The starting design is a 123-residue nanobody against UPF0102 protein SAMN05216578_11261 from Gammaproteobacteria. It sits with CDR3 across a target helix and the neighbouring strands, and with CDR2 against a loop. All structures and binding effects described here are predicted, not measured.

Target: MVSGRRTLRQISGDQAERHAEQLLLGAGMRLLARNYRCKQGELDLVMRDADTVVFVEVRYRRRDLWGDAAETVDWRKQKRVIAAAHHYLLTHPHLANQPCRFDVIAAIGDPADPASYRWLREAFTC

Starting design: EVQLVESGGRLVRTGGSLRLSCAASGFTTDSYTIGWFRQAPGKEREVVAAIDWDDGTTTHASFVKGRFTISRDNAKNTVYLQMNSLKPEDTAVYYCAAAIIRRRKGSRFKLYWGQGTQVTVSS

The predicted pose of the binder on its target:
């Protein structure tokens, strides 16, 4: 059986997203969407934390660059995430007037190891 | 205060063209997205197209495939919807809307609507 080939980074990234989702569910959040995509950008996870809509970016890095995964999100990437959040609202208008925030979950090293994950609440603002 | 005022809706023949305008004002940030929506009688309001204000990136619903184009004029703070090859099923009230994530402590989703402009496409 042959489908498209996935790189080792893609496989590790998929694992990191699954672990991040479980971490957030374990913290009492509820899942609203996975891998929301539009022309402007994408949202890895959209979660509900009580009344708050939380847009979560999951980043995975090997330890080949110091501090890389936990560093500030690239400004171009931030703008794409914010743009995707706007499009999410346009297609989910019942969420209007709800609180929202942008979080980052950074995984460094082994995506199967829970100790590899850091949760950065409200990692950037609009 | 955010205000959106649509104009340009009218009666046109099948196959005709029409440009809608949305005058936008009152934004305190340049991080917002403006969209066009439509609502036909007895139907739910649906998104037609959207444009990000800061970089001008656009999206269009598949059902308008190549017929409608959203654009902007920053100098006039106006967003346009160019509608070509109009069909009777395009008959609807067209609404301009702005999606904003208000900053500060405890950011919030905000969605602002215009009053709507009627487009009628005759057979």
């Amino acid at each position: 059986m042959v489908s498209g080939r996935r790189t080792l980074r893609q496989i590790s990234g998929d694992q990191a997203e699954r672990h991040a989702e479980q971490l957030l569910l374990g913290a009492g959040m509820r899942l609203l969407a996975r891998n929301y995509r539009c022309k402007q950008g994408e949202l890895d996870l959209v979660m509900r934390d009580a009344d708050t809509v939380v847009f979560v970016e999951v980043r995975y890095r090997r330890r080949d660059l110091w501090g890389d995964a936990a560093e500030t999100v690239d400004w171009r990437k931030q703008k794409r995430v914010i743009a995707a959040a706007h499009h999410y609202l346009l297609t989910h208008p019942h969420l209007a007037n709800q609180p929202c925030r942008f979080d980052v979950i950074a995984a460094i090293g082994d995506p199967a190891d829970p100790a590899s994950y850091r949760w950065l609440r409200e990692a950037f603002t609009c | 205060e955010v205000q959106l005022v649509e104009s340009g809706g009218r009666l046109v023949r099948t196959g005709g063209s029409l440009r809608l305008s949305c005058a936008a004002s009152g934004f305190t940030t340049d991080s917002y997205t403006i969209g066009w929506f439509r609502q036909a009688p007895g139907k739910e309001r649906e998104v037609v197209a959207a444009i990000d204000w800061d970089d001008g990136t656009t999206t269009h619903a598949s059902f308008v495939k190549g017929r409608f184009t959203i654009s902007r004029d920053n100098a006039k703070n106006t967003v346009y919807l160019q509608m070509n090859s109009l069909k009777p099923e395009d008959t609807a009230v067209y609404y301009c809307a702005a999606a904003i994530i208000r900053r500060r402590k405890g950011s919030r989703f905000k969605l602002y609507w215009g009053q709507g402009t009627q487009v009628t496409v005759s057979s």

Numbering is sequential along each chain, not an antibody scheme. The binder's Thr33, Phe37 and Ala99 meet the target helix around His86 and Leu90, and its Asp54 forms a salt bridge with target Lys79. Each step makes one replacement in the parent, the best binder so far, and only improvements carry forward.

The first step is Ser107 to Ile. This CDR3 serine rests against target Cys100, and their backbones share a hydrogen bond. The replacement likely makes the nanobody a looser binder than the parent. No reliable pose emerges, but a branched side chain may crowd the close backbone pairing.

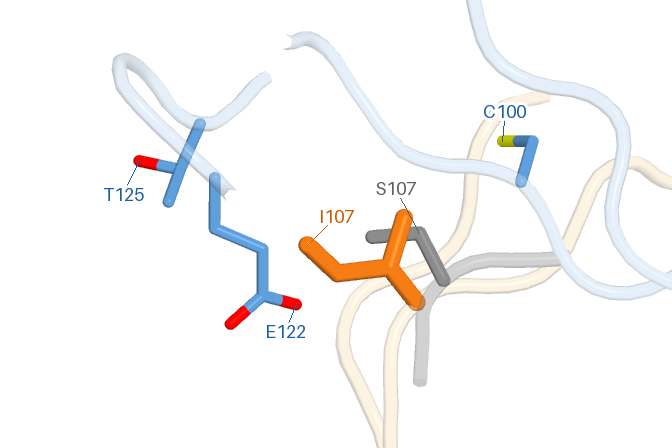
Ser107 to Ile, with the old side chain in gray, the new one in orange, and target Cys100, Glu122 and Thr125 in blue. Here and below, any dashes link polar atoms that lie close in one sampled model; a bond that most other predictions lack is treated as absent in the text.

Phe109 to Val changes a CDR3 residue that lies against target Val53, Phe55 and Leu89 and pairs its backbone with Asn97 and Gln98. Predicted affinity is lower than the parent's. The variant cannot be placed with confidence, though valine may be too short to reach this hydrophobic patch.

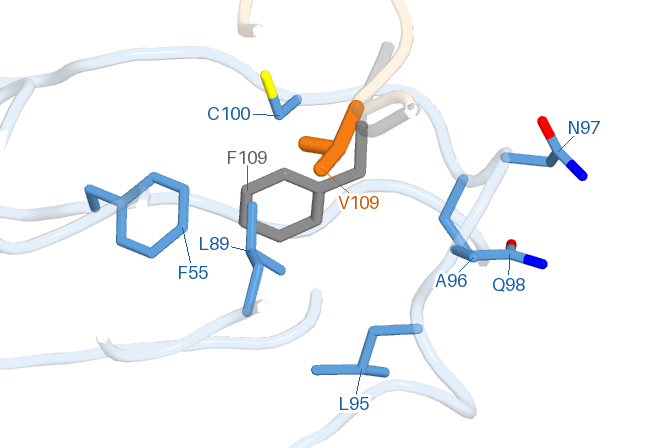
Phe109 to Val, shown with target Phe55, Leu89, Asn97 and Gln98.

In CDR1, Thr33 to Asn replaces a side chain that hydrogen-bonds to target His86 and touches Leu90. The computed effect on binding is detrimental. The new pose is uncertain; the larger, more polar amide may fit poorly against the helix.

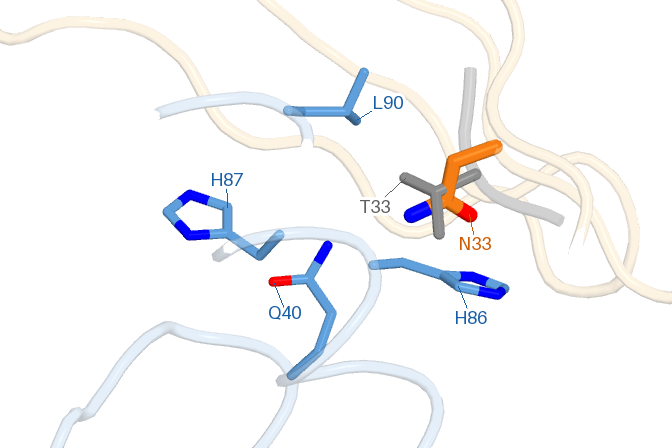
Thr33 to Asn, with target Gln40, His86, His87 and Leu90.

Lys110 to Ala shortens a CDR3 residue that hydrogen-bonds to target Asn97. Predicted binding stays about where it was, and the parent keeps lysine. Alanine only grazes target Leu89 and Asn97, which suggests that the hydrogen bond contributes little.

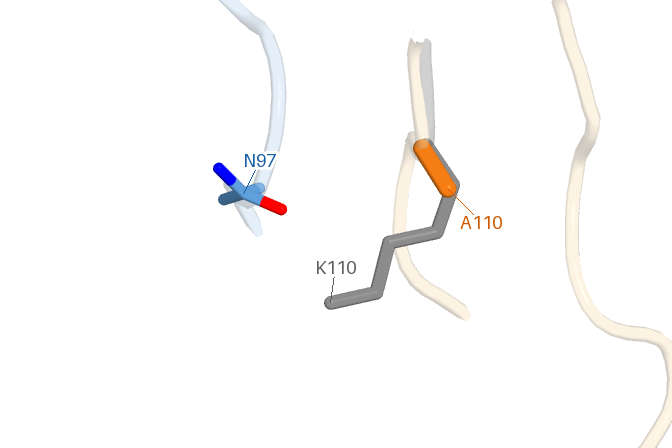
Lys110 to Ala beside target Asn97.

Asp52 to Ser alters a CDR2 residue lying against target Gln40. The replacement is predicted to be strongly favorable, and this variant becomes the parent. Ser52 hydrogen-bonds to Gln40, while binder Arg103 gains a hydrogen bond to target Thr125. A small neutral hydroxyl probably suits this spot better than a carboxylate, which is costly to strip of water.

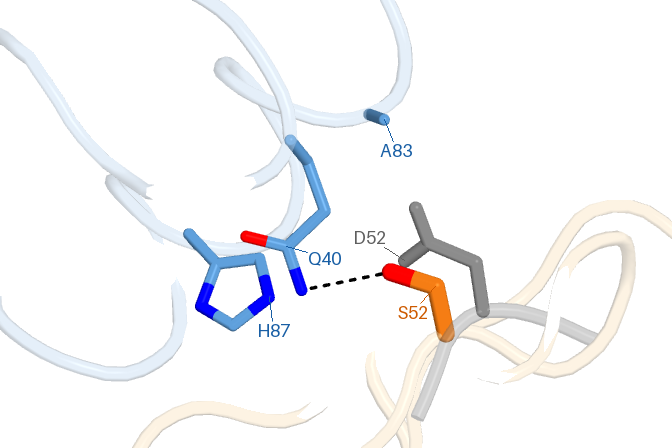
Asp52 to Ser, with target Gln40, Ala83 and His87.

Ile101 to Gln changes a CDR3 side chain nestled among target His86, Cys100, Phe102 and Cys126. The likely result is much worse binding. There is no dependable pose to inspect, but a polar amide would be a poor match for these largely nonpolar surroundings.

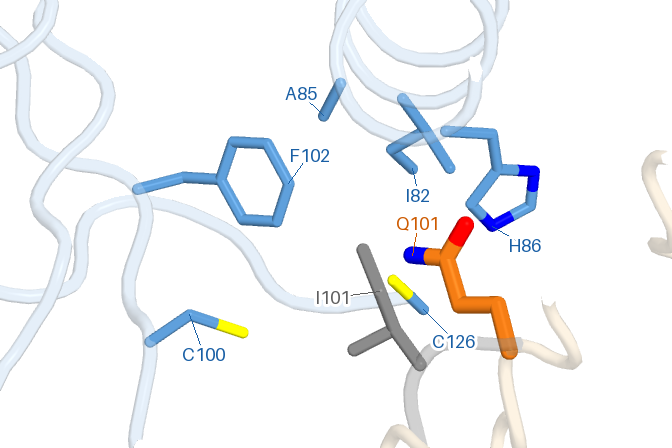
Ile101 to Gln laid onto the parent's pose, among target His86, Cys100, Phe102 and Cys126.

Arg102 to Glu reverses the charge of a CDR3 residue with no lasting target contact. It likely makes a tighter binder, so Glu102 joins Ser52 in the parent. Glutamate finds no stable partner on the target either, and the contacts do not explain the gain.

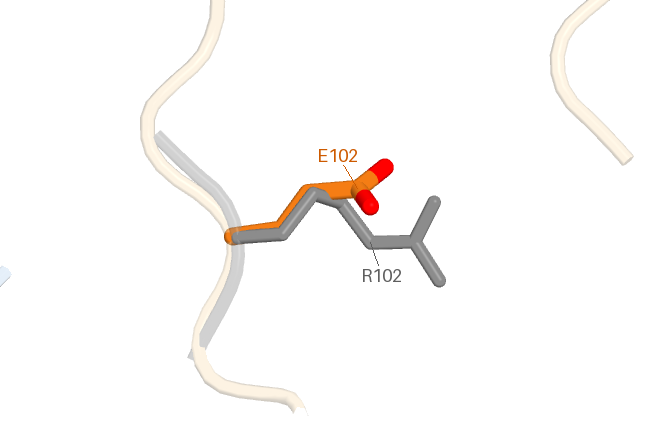
Arg102 to Glu, with no target residue near enough to draw.

Arg108 to Phe replaces a CDR3 residue that hydrogen-bonds to the backbone of target Asn97 and lies along Gln98 and Pro99. Computed affinity is similar, and the parent stands. Phenylalanine loses the hydrogen bond but keeps both packing contacts, so covering this loop may matter more than charge.

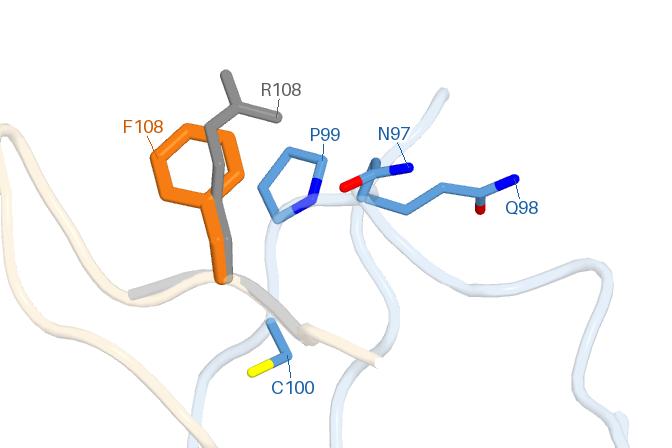
Arg108 to Phe along target Asn97, Gln98, Pro99 and Cys100.

Ile101 to Met returns to the side chain that meets target His86, Cys100, Phe102 and Cys126. The modelled effect is strongly detrimental. Methionine reaches the same four residues. Binder Arg103 gains a hydrogen bond to the backbone of target Cys126 but stops packing against Thr125, and binder Arg108 loses target Gln98. Taken with the glutamine result, this suggests that the site needs isoleucine's branched shape as well as its hydrophobicity.

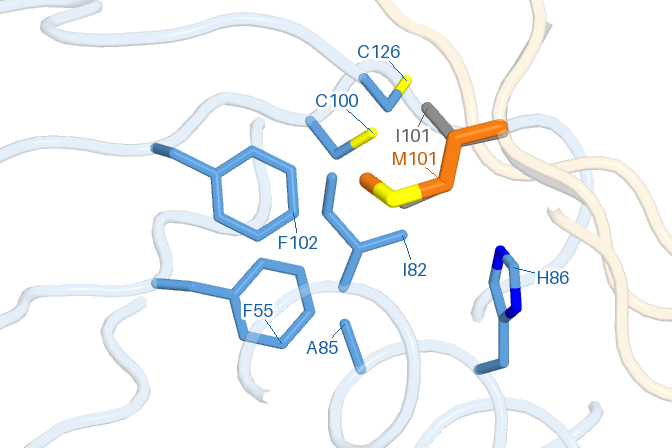
Ile101 to Met among target His86, Cys100, Phe102 and Cys126.

Phe109 to Tyr adds a hydroxyl to a ring that, in this parent, touches target Val53, Phe55, Ala85 and Leu89. Predicted binding falls sharply. The pose is unresolved, but the hydrophobic patch plausibly offers the hydroxyl neither room nor a partner.

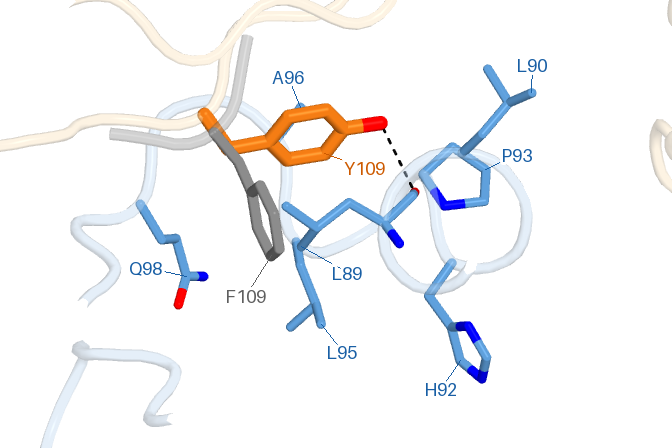
Phe109 to Tyr, with target Leu89, Leu90, Pro93 and Leu95.

Phe109 to Asn exchanges the same ring, seated against those four target residues, for a small amide. This is expected to be highly unfavorable. Again no trustworthy pose results, and asparagine is probably both too short and too polar for the patch.

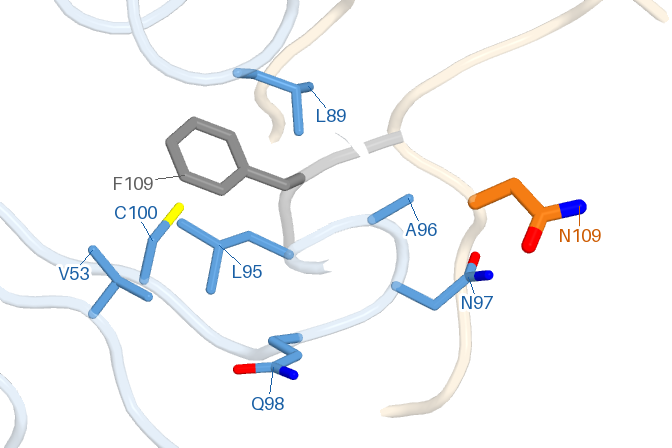
Phe109 to Asn laid onto the parent's pose, near target Val53, Leu89, Asn97 and Gln98.

Thr59 to Lys lengthens a CDR2 side chain that contacts target Lys39 and His87. In short, binding is likely much worse. The new lysine keeps His87 but touches target Cys38 instead of Lys39, perhaps because the two positive charges repel.

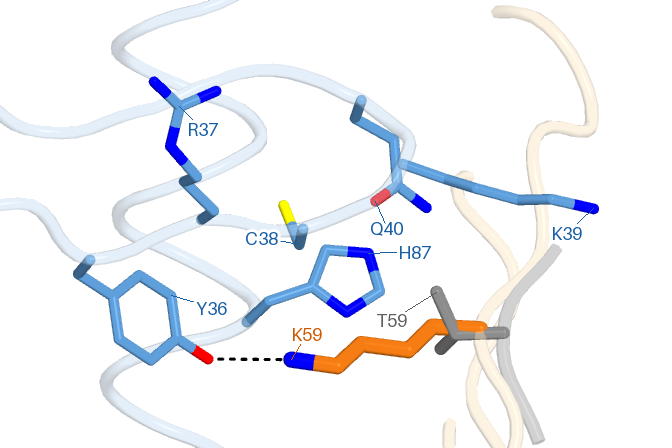
Thr59 to Lys, with target Arg37, Cys38, Lys39 and His87.

Lys110 to Val revisits the residue hydrogen-bonded to target Asn97. It likely makes a looser binder than the parent. Valine merely brushes target Leu89. Because alanine gives up the same hydrogen bond without evident cost in an earlier parent, valine's branching may be to blame, possibly by straining the loop.

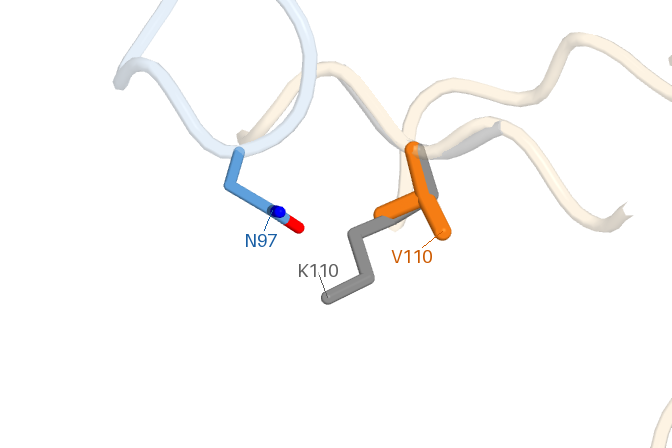
Lys110 to Val beside target Asn97.

Phe109 to Leu puts an aliphatic side chain in place of the ring touching target Val53, Phe55, Ala85 and Leu89. Predicted affinity is far higher, and Leu109 enters the parent. Leucine keeps the backbone bonds to target Asn97 and Gln98 and most of the packing, trading Ala85 for Cys100. Binder Arg103 also gains a hydrogen bond to the backbone of target Cys126. Leucine reaches farther than valine, lacks asparagine's polarity and may settle in more easily than a rigid ring.

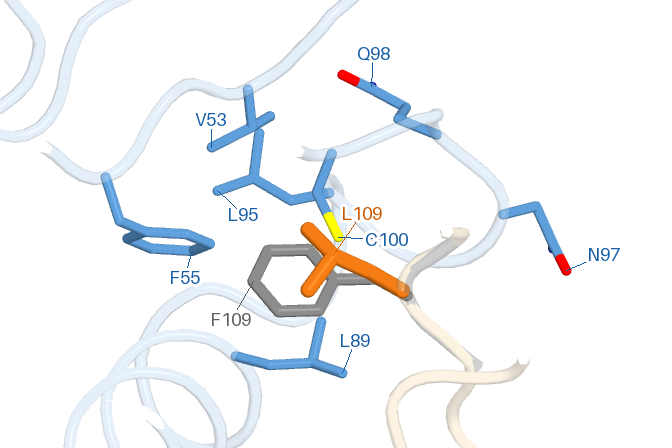
Phe109 to Leu among target Val53, Phe55, Leu89 and Cys100.

Thr33 to Ala trims the CDR1 residue that touches and hydrogen-bonds to target His86. The predicted effect is roughly neutral, so threonine stays. Alanine still rests on His86, implying that a compact fit counts for more than the hydrogen bond.

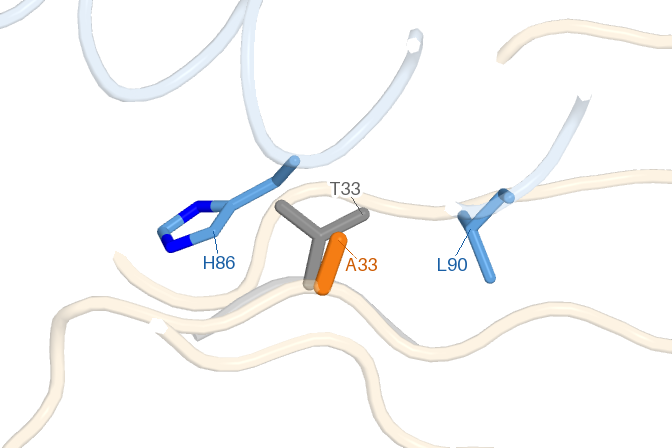
Thr33 to Ala beside target His86 and Leu90.

Thr57 to Ile changes a CDR2 residue lying against target Lys39 and Gln40. Modelled binding holds about steady, and the parent is unchanged. Isoleucine makes the same contacts, so the threonine hydroxyl appears dispensable.

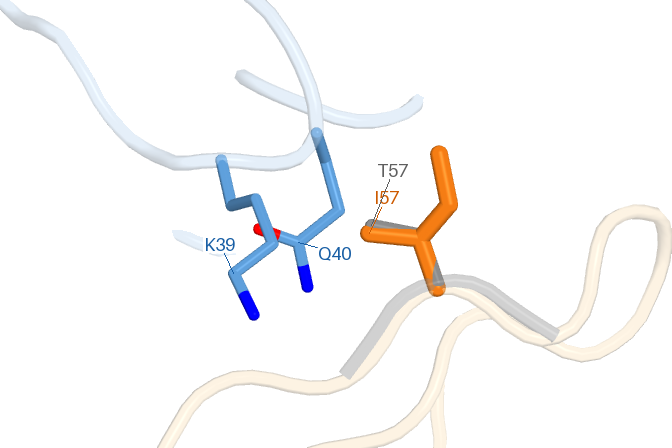
Thr57 to Ile beside target Lys39 and Gln40.

Leu111 to Gln replaces a CDR3 side chain that leans on target Leu89 and Pro93. It is predicted to be strongly unfavorable. Glutamine still touches Pro93 and hydrogen-bonds to the Leu89 backbone, while binder Arg108 loses its packing against target Asn97. The new bond apparently cannot repay the lost hydrophobic contact.

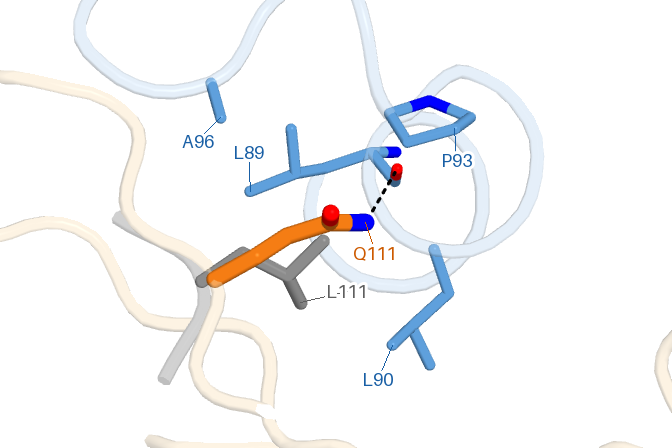
Leu111 to Gln, with target Leu89, Leu90, Pro93 and Ala96.

Thr33 to Tyr puts an aromatic ring where threonine hydrogen-bonds to target His86. Worse binding is the likely outcome. Tyrosine spreads over target Gln40, Ala83, His86 and Leu90, but binder Ala99 loses target His86 and binder Ile101 loses target Cys100. Its bulk may nudge CDR3 out of place, consistent with a site that prefers small residues.

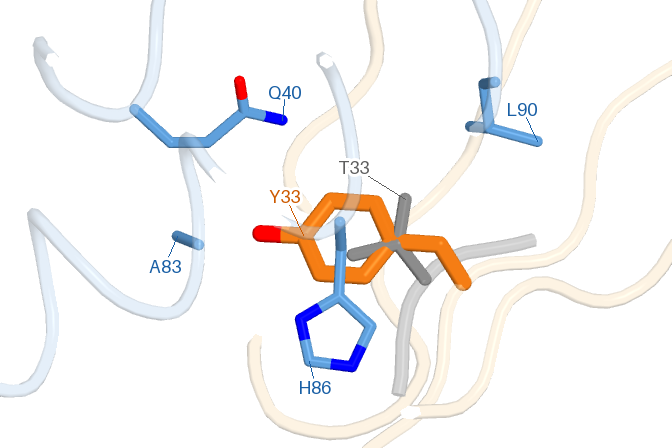
Thr33 to Tyr among target Gln40, Ala83, His86 and Leu90.

The best design in the series combines Asp52 to Ser, Arg102 to Glu and Phe109 to Leu. It has a confidently modelled interface and is predicted to bind far better than the start.

Final design: EVQLVESGGRLVRTGGSLRLSCAASGFTTDSYTIGWFRQAPGKEREVVAAISWDDGTTTHASFVKGRFTISRDNAKNTVYLQMNSLKPEDTAVYYCAAAIIERRKGSRLKLYWGQGTQVTVSS

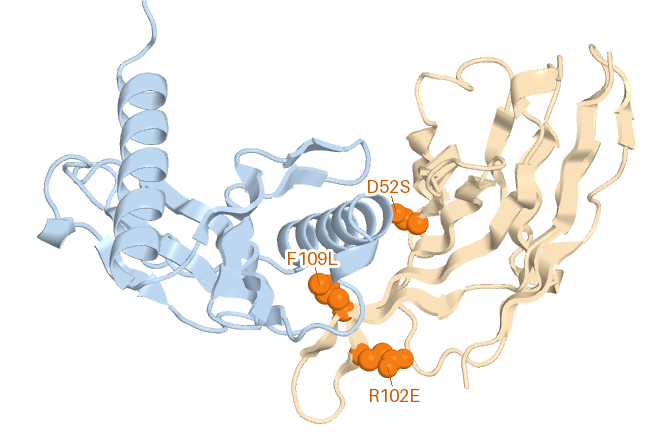
The final complex, with the target in pale blue, the binder in pale orange, and binder Ser52, Glu102 and Leu109 as orange spheres.

Against this target, the predictions favor a binder anchored by well-fitted aliphatic side chains in CDR3: Ile101 by target His86 and Phe102, Leu109 on target Val53, Phe55 and Leu89, and Leu111 on target Leu89 and Pro93. Polar replacements fare badly at all three. Shape matters too, since methionine at 101 and valine at 109 both fall short. Backbone hydrogen bonds from binder positions 107 and 109 hold the loop along the target.

Around that core, the predictions favor a small neutral hydrogen-bonding residue at binder position 52, threonine or alanine at 33, and, for unclear reasons, glutamate over arginine at 102. They tolerate isoleucine at 57, phenylalanine at 108 and alanine at 110. They argue against larger residues at 33, isoleucine at 107, valine at 110, and lysine at 59 beside target Lys39.